Designing a minibinder for a Fusobacterium SMI1/KNR4 family protein

The target is an SMI1/KNR4 family protein from Fusobacterium: MSEFNWNNFISELKKFQKGIENIGGEFFREFKIGTPAKEEEILEVEKKLGYRIPEDFRDILLNYSSCFEYFWNIYKGVSEEQIKLPDNLKGIFAGDLHWELNVLVKFQEDNKDWIEECFPDYNNEYDRVWHNKMLFYEVGNGDYLAIELEKENYGKIAYLSHDYGDGHGYYLADNFKELLSNWSKVGCVGGEDWQWEVFYTEGKGIDPECENAKEWREYIFSKI

The starting binder is: MTLVERAAAEILRNIRRYVERGPPNRGTDGEKGRAIIVLRLKRLVRLDADELSEYIALVEAGAAGDADQRSYAEQYLAVYREYRDDLR

This is the structural model for those sequences.
């Protein structure tokens, strides 16, 4: 794995933006790269969380962007003019990457409610996935992405399903920077597990070198 | 699209995916399944009683054309109606 490069990450996203627009998709909201946070803002959030934000994500917030929005879809439009995808990729309808420093405390409160109301038993394999996580990304269907806080897998990016999705407990990447590097190479397809699962490789997470990822890029970039 | 319409479209999309892929192993019987549906409604939709009535109607209508979708939708709708009645 090469070292993380923010400029390459942004370049991949802009290339996908152009490709998505060329096939008739749209950005639901403007691609937004908010300013980095000041260290004091991060420290205030960490005080409320009760722990230090994992370093890969903390570095992104401090040095690159504290509020990020990248949203596209290809489901828009009239049903008779829907964008036709190859059969193995036809479940893809959107790309979605977002984070924001100032919602992390709210997500911790959401996580507490989910644990208390629905997933209280740490000894239950399903429930445990919701425990000892820092939630950073709300999926449109009510699922979350989170950073693992338990020592053995610390820093890995976990998928938390509220409704027994097939991706529940999957690790999408070994850390936040790896998530950004790999997910951008497939245009951040997701967040729902049934969208990104076509790019998932056991033991690797989101795999930009898998055959489906190569075919997806070939399709998206063939008319540029 | 209104907030209510967007929320209805999202749950209907989920229902369609579950029908296509087969049901996940939910363990949704009884209190745990109900709690999951209620918390999703509280967190994701955040509708008042009138908006929830509209939401219920849209979900009913959107699933009406397919027997499997109706069956899945009814699991959610029963809980939605109870929750709405509690808001009143």

All structures and changes in binding described here come from computation, not from experiment.

1. In the starting binder, Tyr18 (helix 1) hydrogen-bonds to target Asp163, and Leu44 (helix 2) grazes target Asn141 and Gly142. What do Y18H and L44K do together? They are predicted to improve binding greatly. His18 keeps the bond and nestles against Asp163, while Lys44 meets target Glu138 and Gly140. Lysine plausibly suits this acidic, polar patch better than leucine, though either substitution could be responsible. This variant becomes the parent, the best design so far, on which the next is built.

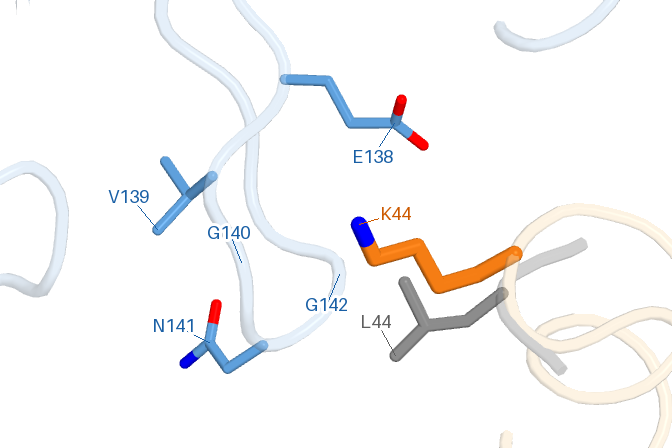
L44K beside target Glu138, Gly140 and Asn141, with the old side chain gray, the new one orange and target residues blue. Only one of the repeated predictions is pictured each time, with dashes for its possible hydrogen bonds; the text follows the consensus of the predictions, so the two can differ.

2. On the parent's helix 2, Ala35 brushes target Glu117 and Cys118, and Arg43 forms salt bridges with target Asp110 and Asp113. How do A35R and R43K fare? Predicted binding is improved, and both are carried forward. Arg35 hydrogen-bonds to the Glu117 backbone, while Lys43 lies against both aspartates and keeps the bridges. Longer reach at 35 or a slimmer cation at 43 may account for the gain.

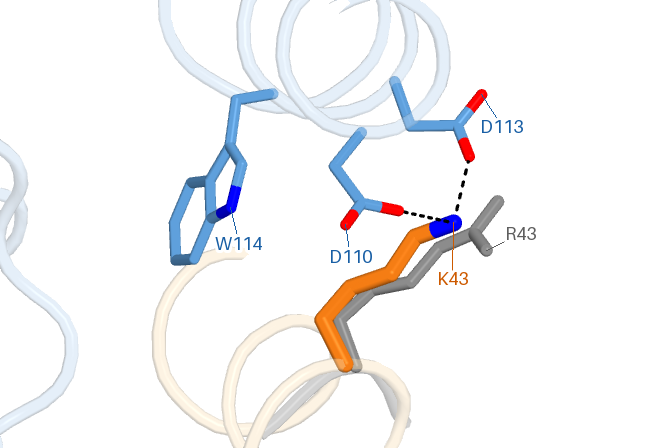
R43K with target Asp110, Asp113 and Trp114.

3. Binder Glu10 (helix 1) rests against target Gly140, while Pro23, in the following loop, has no lasting target contact. What follows from E10Q and P23K? The pair is predicted to improve binding and joins the parent. Gln10 stays against Gly140, and Lys23 bonds to the backbone of target Tyr164 and pairs with target Asp166. Both may suit an acidic surface: one adds a positive charge, and the other removes a negative one that began near target Glu192.

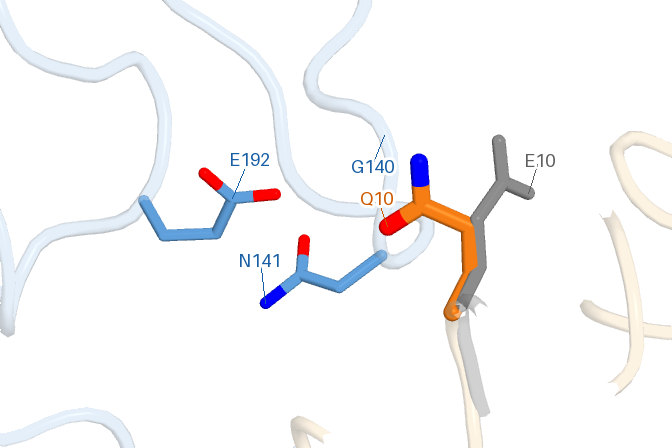
E10Q with target Gly140, Asn141 and Glu192.

4. On binder helix 1, Arg13 bridges to target Glu80 and leans on target Phe93, while Asn14 hydrogen-bonds to target Asp163. What happens with R13Y and N14F? Predicted binding is reduced, so the parent stays. Tyr13 touches target Tyr75 and Phe93, and Phe14 touches target Asp163 and Trp194. Both polar links are gone, and placing a nonpolar ring against the aspartate may be costly.

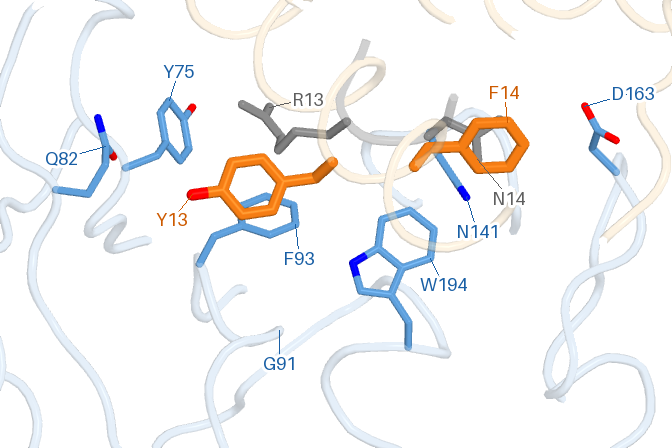
R13Y and N14F among target Tyr75, Phe93, Asp163 and Trp194.

5. Binder Glu5 (helix 1) has no regular partner on the target, whereas Arg13 has Glu80 and Phe93. Do E5R and R13K matter? Predicted binding is essentially unchanged, and neither is kept. Arg5 finds no partner either, and Lys13 retains Phe93 without the Glu80 salt bridge, which suggests that this bridge is dispensable.

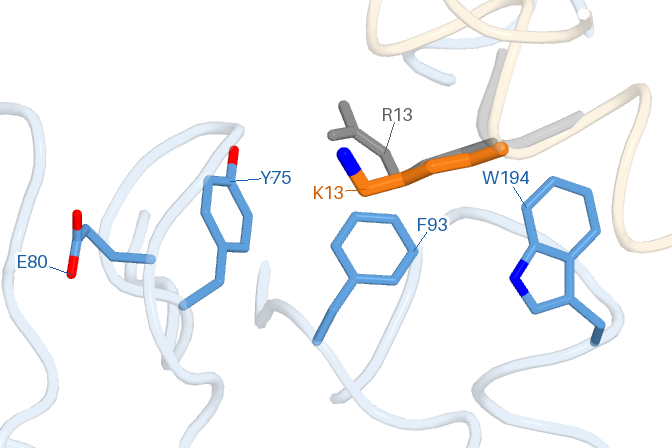
R13K with target Glu80, Phe93 and Trp194.

6. Binder loop residue Arg26 hydrogen-bonds to target Tyr164 and the His162 backbone and bridges to Asp163. Leu39, on binder helix 2, sits against target Trp114, Glu117 and Cys118. What is the effect of R26I and L39Y? They are predicted to impair binding and are dropped. Ile26 touches Asp163 and Tyr164 without polar bonds, while Tyr39 trades Cys118 for target Asp113. The lost bonds or an awkward fit of the larger ring could be to blame.

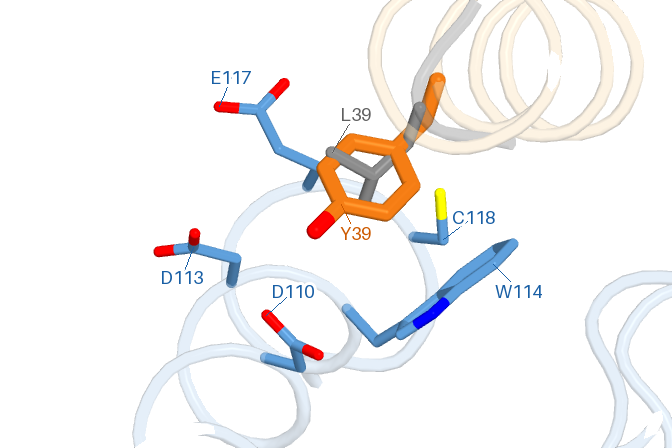
L39Y with target Asp113, Trp114, Glu117 and Cys118.

7. Binder Arg13 engages target Glu80 and Phe93, and binder Arg35 bonds to the backbone of target Glu117. How do R13L and R35K compare? Predicted binding stays about level, and the parent stands. Leu13 lies against target Phe93 and Trp194, while Lys35 only skims Glu117 and Cys118. Nonpolar contact seems sufficient at 13, although a new bond from binder Lys32 to the target's Cys118 backbone may offset some loss.

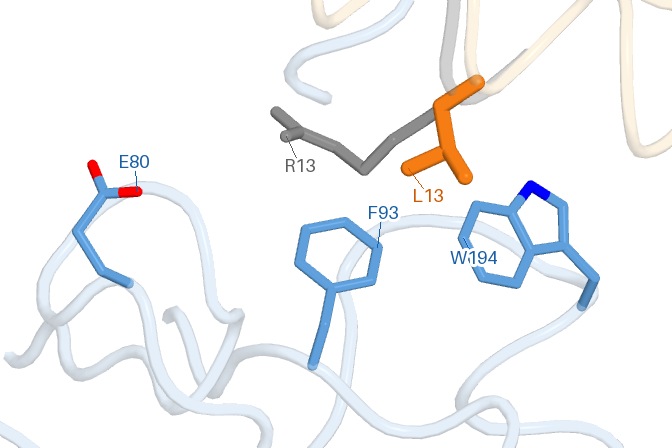
R13L with target Glu80, Phe93 and Trp194.

8. Binder Arg26 has polar links to target His162, Asp163 and Tyr164, as binder Arg35 does to target Glu117. What comes of R26P and R35L? There is little change in predicted binding, and neither is adopted. Pro26 still rests on Asp163 and Tyr164, while Leu35 hardly reaches the target. Neither arginine appears essential, which casts suspicion on L39Y in round 6, though proline may compensate by stiffening the loop.

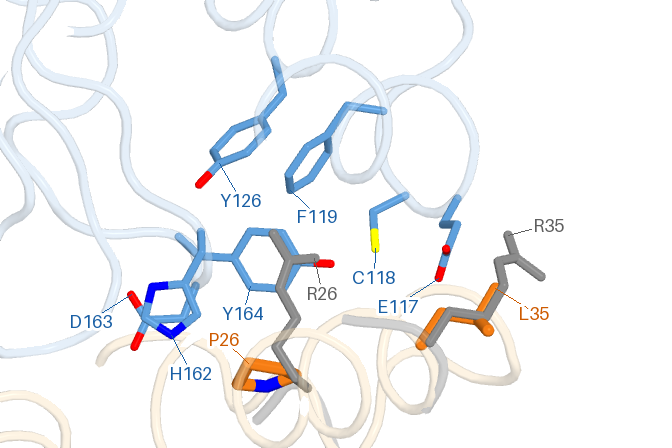
R26P and R35L with target Glu117, Cys118, Asp163 and Tyr164.

9. Binder Arg13 faces target Glu80 and Phe93 from helix 1, and binder Leu39 faces target Trp114, Glu117 and Cys118 from helix 2. What do R13P and L39P do? Predicted binding is sharply reduced, and the variant is discarded. No reliable bound arrangement emerges, so there are no contacts to interpret. Proline lacks the backbone hydrogen that helical bonding needs and probably disrupts one or both helices.

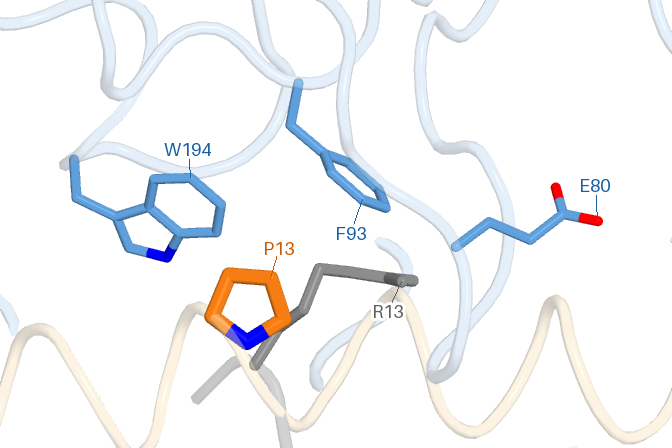
R13P with target Glu80, Phe93 and Trp194.

10. Binder Ala9 (helix 1) makes no consistent target contact, and binder Lys44 touches target Glu138 and Gly140. Where do A9M and K44Q lead? Predicted binding is much the same, so the parent is retained. Met9 reaches target Tyr75, and Gln44 hydrogen-bonds to the backbone of target Gly140, Gly142 and Asp143. These additions may merely balance the loss of a positive charge in acidic surroundings.

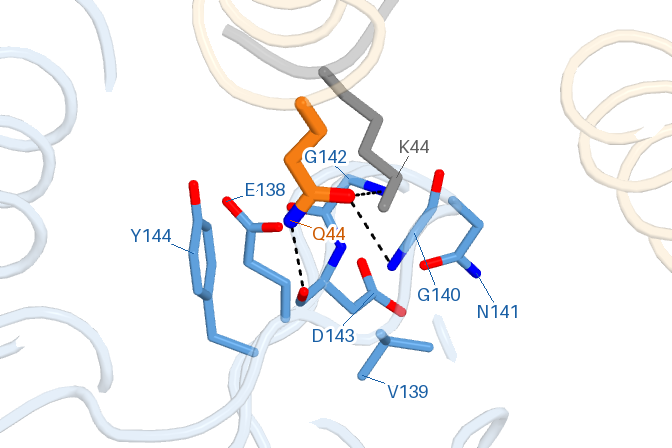
K44Q with target Glu138, Gly140, Gly142, Asp143 and Tyr144.

11. Binder Ile36 (helix 2) nestles among target Cys118, Phe119 and His162, and binder Tyr76 (helix 4) hydrogen-bonds to target Asp163. What about I36T with Y76W? They leave predicted binding roughly unchanged and are not kept. Thr36 touches target Trp114 and His162, and Trp76 meets Asp163 without the bond. A small branched residue seems acceptable at 36, and a new bond from binder His18 to Asp163 may stand in for the tyrosine's.

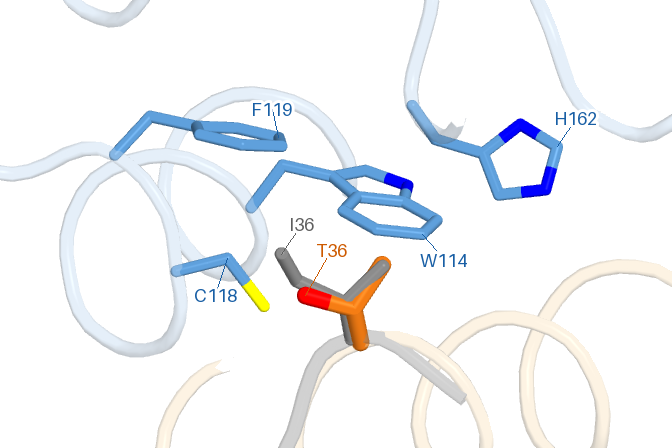
I36T with target Trp114, Cys118, Phe119 and His162.

12. Binder Arg17 (helix 1) lies along target Trp194, and binder Ile36 contacts target Cys118, Phe119 and His162. How does the design respond to R17H and I36R? The pair is predicted to impair binding and is set aside. His17 keeps Trp194. Arg36 spreads to target Trp114 and Tyr164 and bonds to the His162 backbone, while binder His18, Pro24 and Arg26 lose contacts. The long side chain may crowd its neighbours.

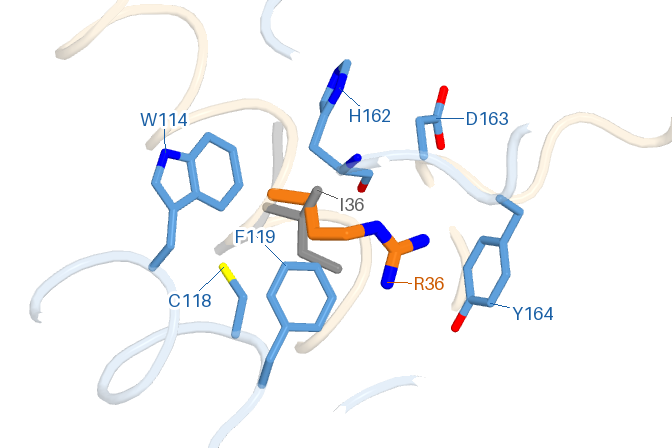
I36R with target Trp114, Phe119, His162 and Tyr164.

13. Binder Arg13 meets target Glu80 and Phe93, and the binder's loop residue Pro24 rests on target Tyr164. What results from R13N and P24Y? Predicted binding is greatly reduced, and the parent remains. Asn13 touches target Phe93 and Trp194, but Tyr24 finds no stable partner, and binder Arg26 loses hydrogen bonds. Since position 13 tolerates lysine and leucine, an altered loop shape is the likelier cause, though asparagine may also weaken helix 1.

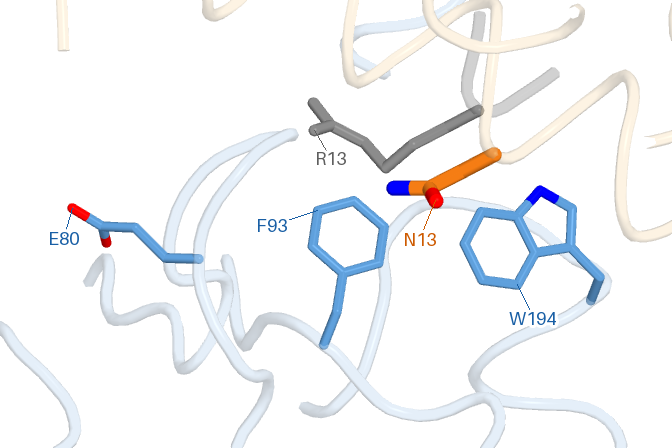
R13N with target Glu80, Phe93 and Trp194.

14. Binder Arg35 bonds to the target's Glu117 backbone, and binder Lys43 bridges target Asp110 and Asp113. What do R35L and K43R bring? They are predicted to impair binding severely and are rejected. The variant has no dependable placement on the target, so contacts cannot explain the drop. The tolerance of R35L in round 8 points toward K43R or the combination, although the starting binder does form both bridges with Arg43.

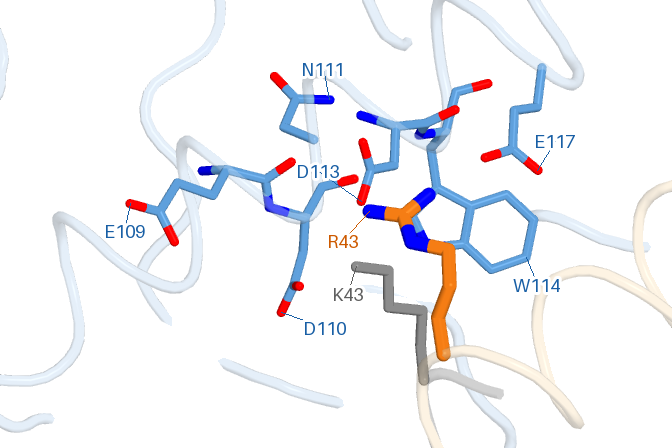
K43R, overlaid on the parent's pose, with target Asp110, Asp113 and Trp114.

15. Binder Arg16 (helix 1) pairs with target Glu80, and binder Leu39 covers target Trp114, Glu117 and Cys118. How do R16V and L39K turn out? Predicted binding is strongly reduced, so neither is kept. Val16 loses hold of the target. Lys39 gains a salt bridge to Glu117, yet binder Lys43 sits less snugly against target Asp110 and Asp113. The lost Glu80 bridge, a charge on the Trp114 patch, or both may outweigh the new pairing.

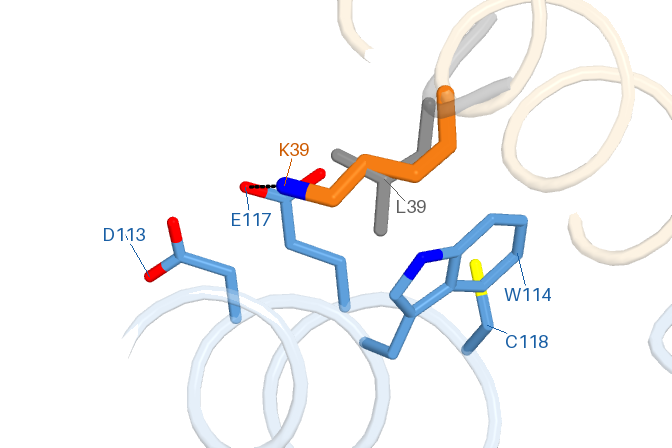
L39K with target Asp113, Trp114, Glu117 and Cys118.

16. Binder Arg21 (helix 1) bridges target Asp166 and Glu197, while binder Ile36 adjoins target Cys118, Phe119 and His162. What is expected of R21L and I36W? Together they are predicted to impair binding, leaving the parent in place. Leu21 exchanges its bridges for contact with target Gly91 and Trp194, and Trp36 leaves Phe119 for target Asp163 and Tyr164. Lost charge pairing and excess bulk are both plausible causes.

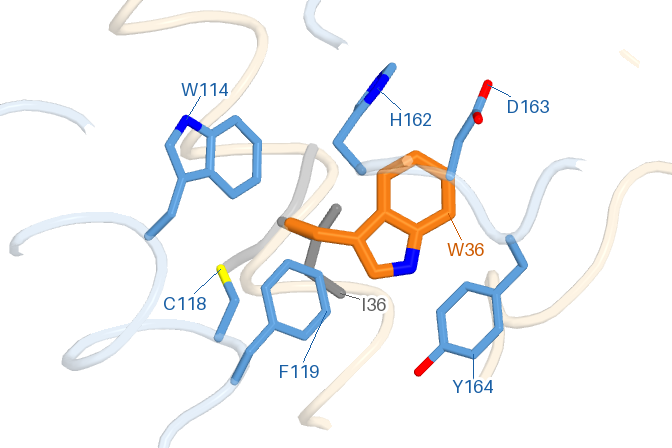
I36W with target Cys118, Phe119, His162, Asp163 and Tyr164.

17. Binder Ala9 lacks a steady partner, and binder Leu39 lies on target Trp114, Glu117 and Cys118. What do A9R and L39H yield? Predicted binding is reduced, and both are dropped. Arg9 gains a salt bridge to target Glu80, and His39 keeps leucine's partners while adding target Asp113, but binder Pro24 and Arg26 lose contacts. As in the other variants at 39, replacing leucine is a likely cost, though it is never tested alone.

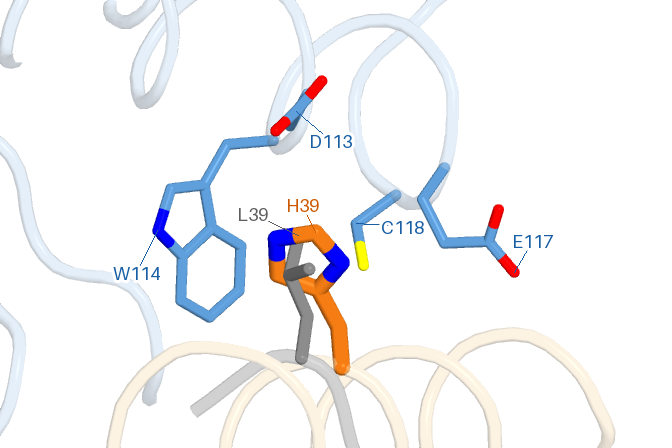
L39H with target Asp113, Trp114, Glu117 and Cys118.

18. Binder Arg17 touches target Trp194, and binder Lys23 links to target Asp166 and the Tyr164 backbone. What happens with R17H and K23R? Predicted binding is about unchanged, and the parent is kept. His17 preserves the Trp194 contact, and Arg23 holds the salt bridge without the backbone bond. Histidine's apparent acceptability here suggests that I36R causes the loss in round 12.

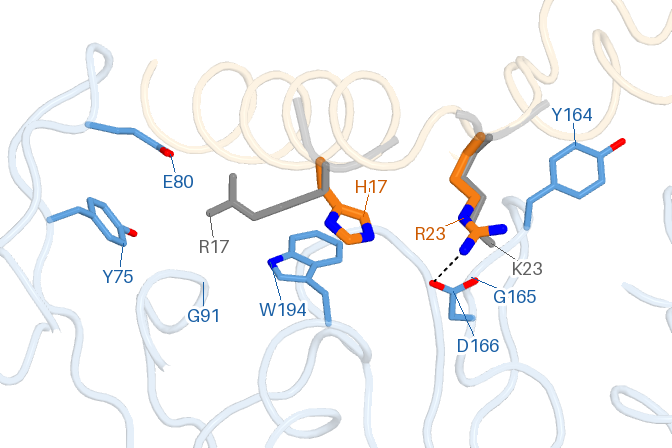
K23R and R17H with target Tyr164, Asp166 and Trp194.

The best design overall comes from round 3. It carries E10Q, Y18H, P23K, A35R, R43K and L44K, and its predicted binding is greatly improved over the start.

Its sequence is: MTLVERAAAQILRNIRRHVERGKPNRGTDGEKGRRIIVLRLKKKVRLDADELSEYIALVEAGAAGDADQRSYAEQYLAVYREYRDDLR

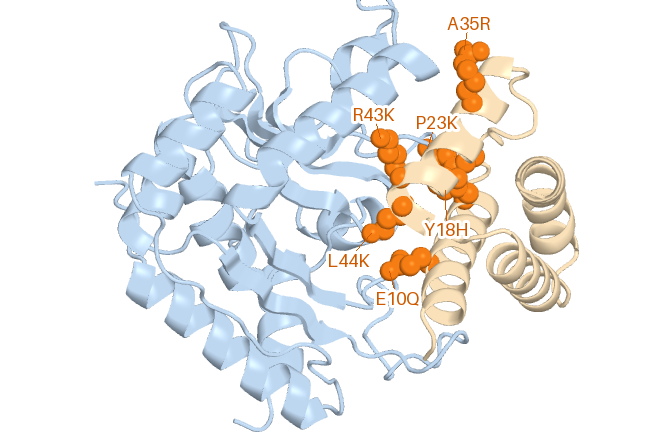
The whole final complex, with the target pale blue, the binder pale orange and side chains that differ from the start as orange spheres.

The predictions favor a binder that surrounds a compact nonpolar centre with positive charges. At the centre, on helix 2, they prefer leucine at 39 against target Trp114 and Cys118, and a modest branched residue, isoleucine or threonine, at 36. Around it, binder Lys43 pairs with target Asp110 and Asp113, binder Lys32 with target Asp127, binder Arg21 and Lys23 with target Asp166, and binder Arg16 with target Glu80. The favored binder also has neutral Gln10, polar Asn14 and His18 facing target Asp163, Pro24 in the loop, and lysine or glutamine at 44. Binder positions 13, 17, 26 and 35 allow some variety.

The predictions argue against proline within the helices, bulky residues at 36, aromatic or charged residues at 39, and probably large rings at 14 and 24 or arginine at 43. Because the substitutions come in pairs, these preferences remain inferences. An added salt bridge or hydrogen bond does not by itself ensure better predicted binding.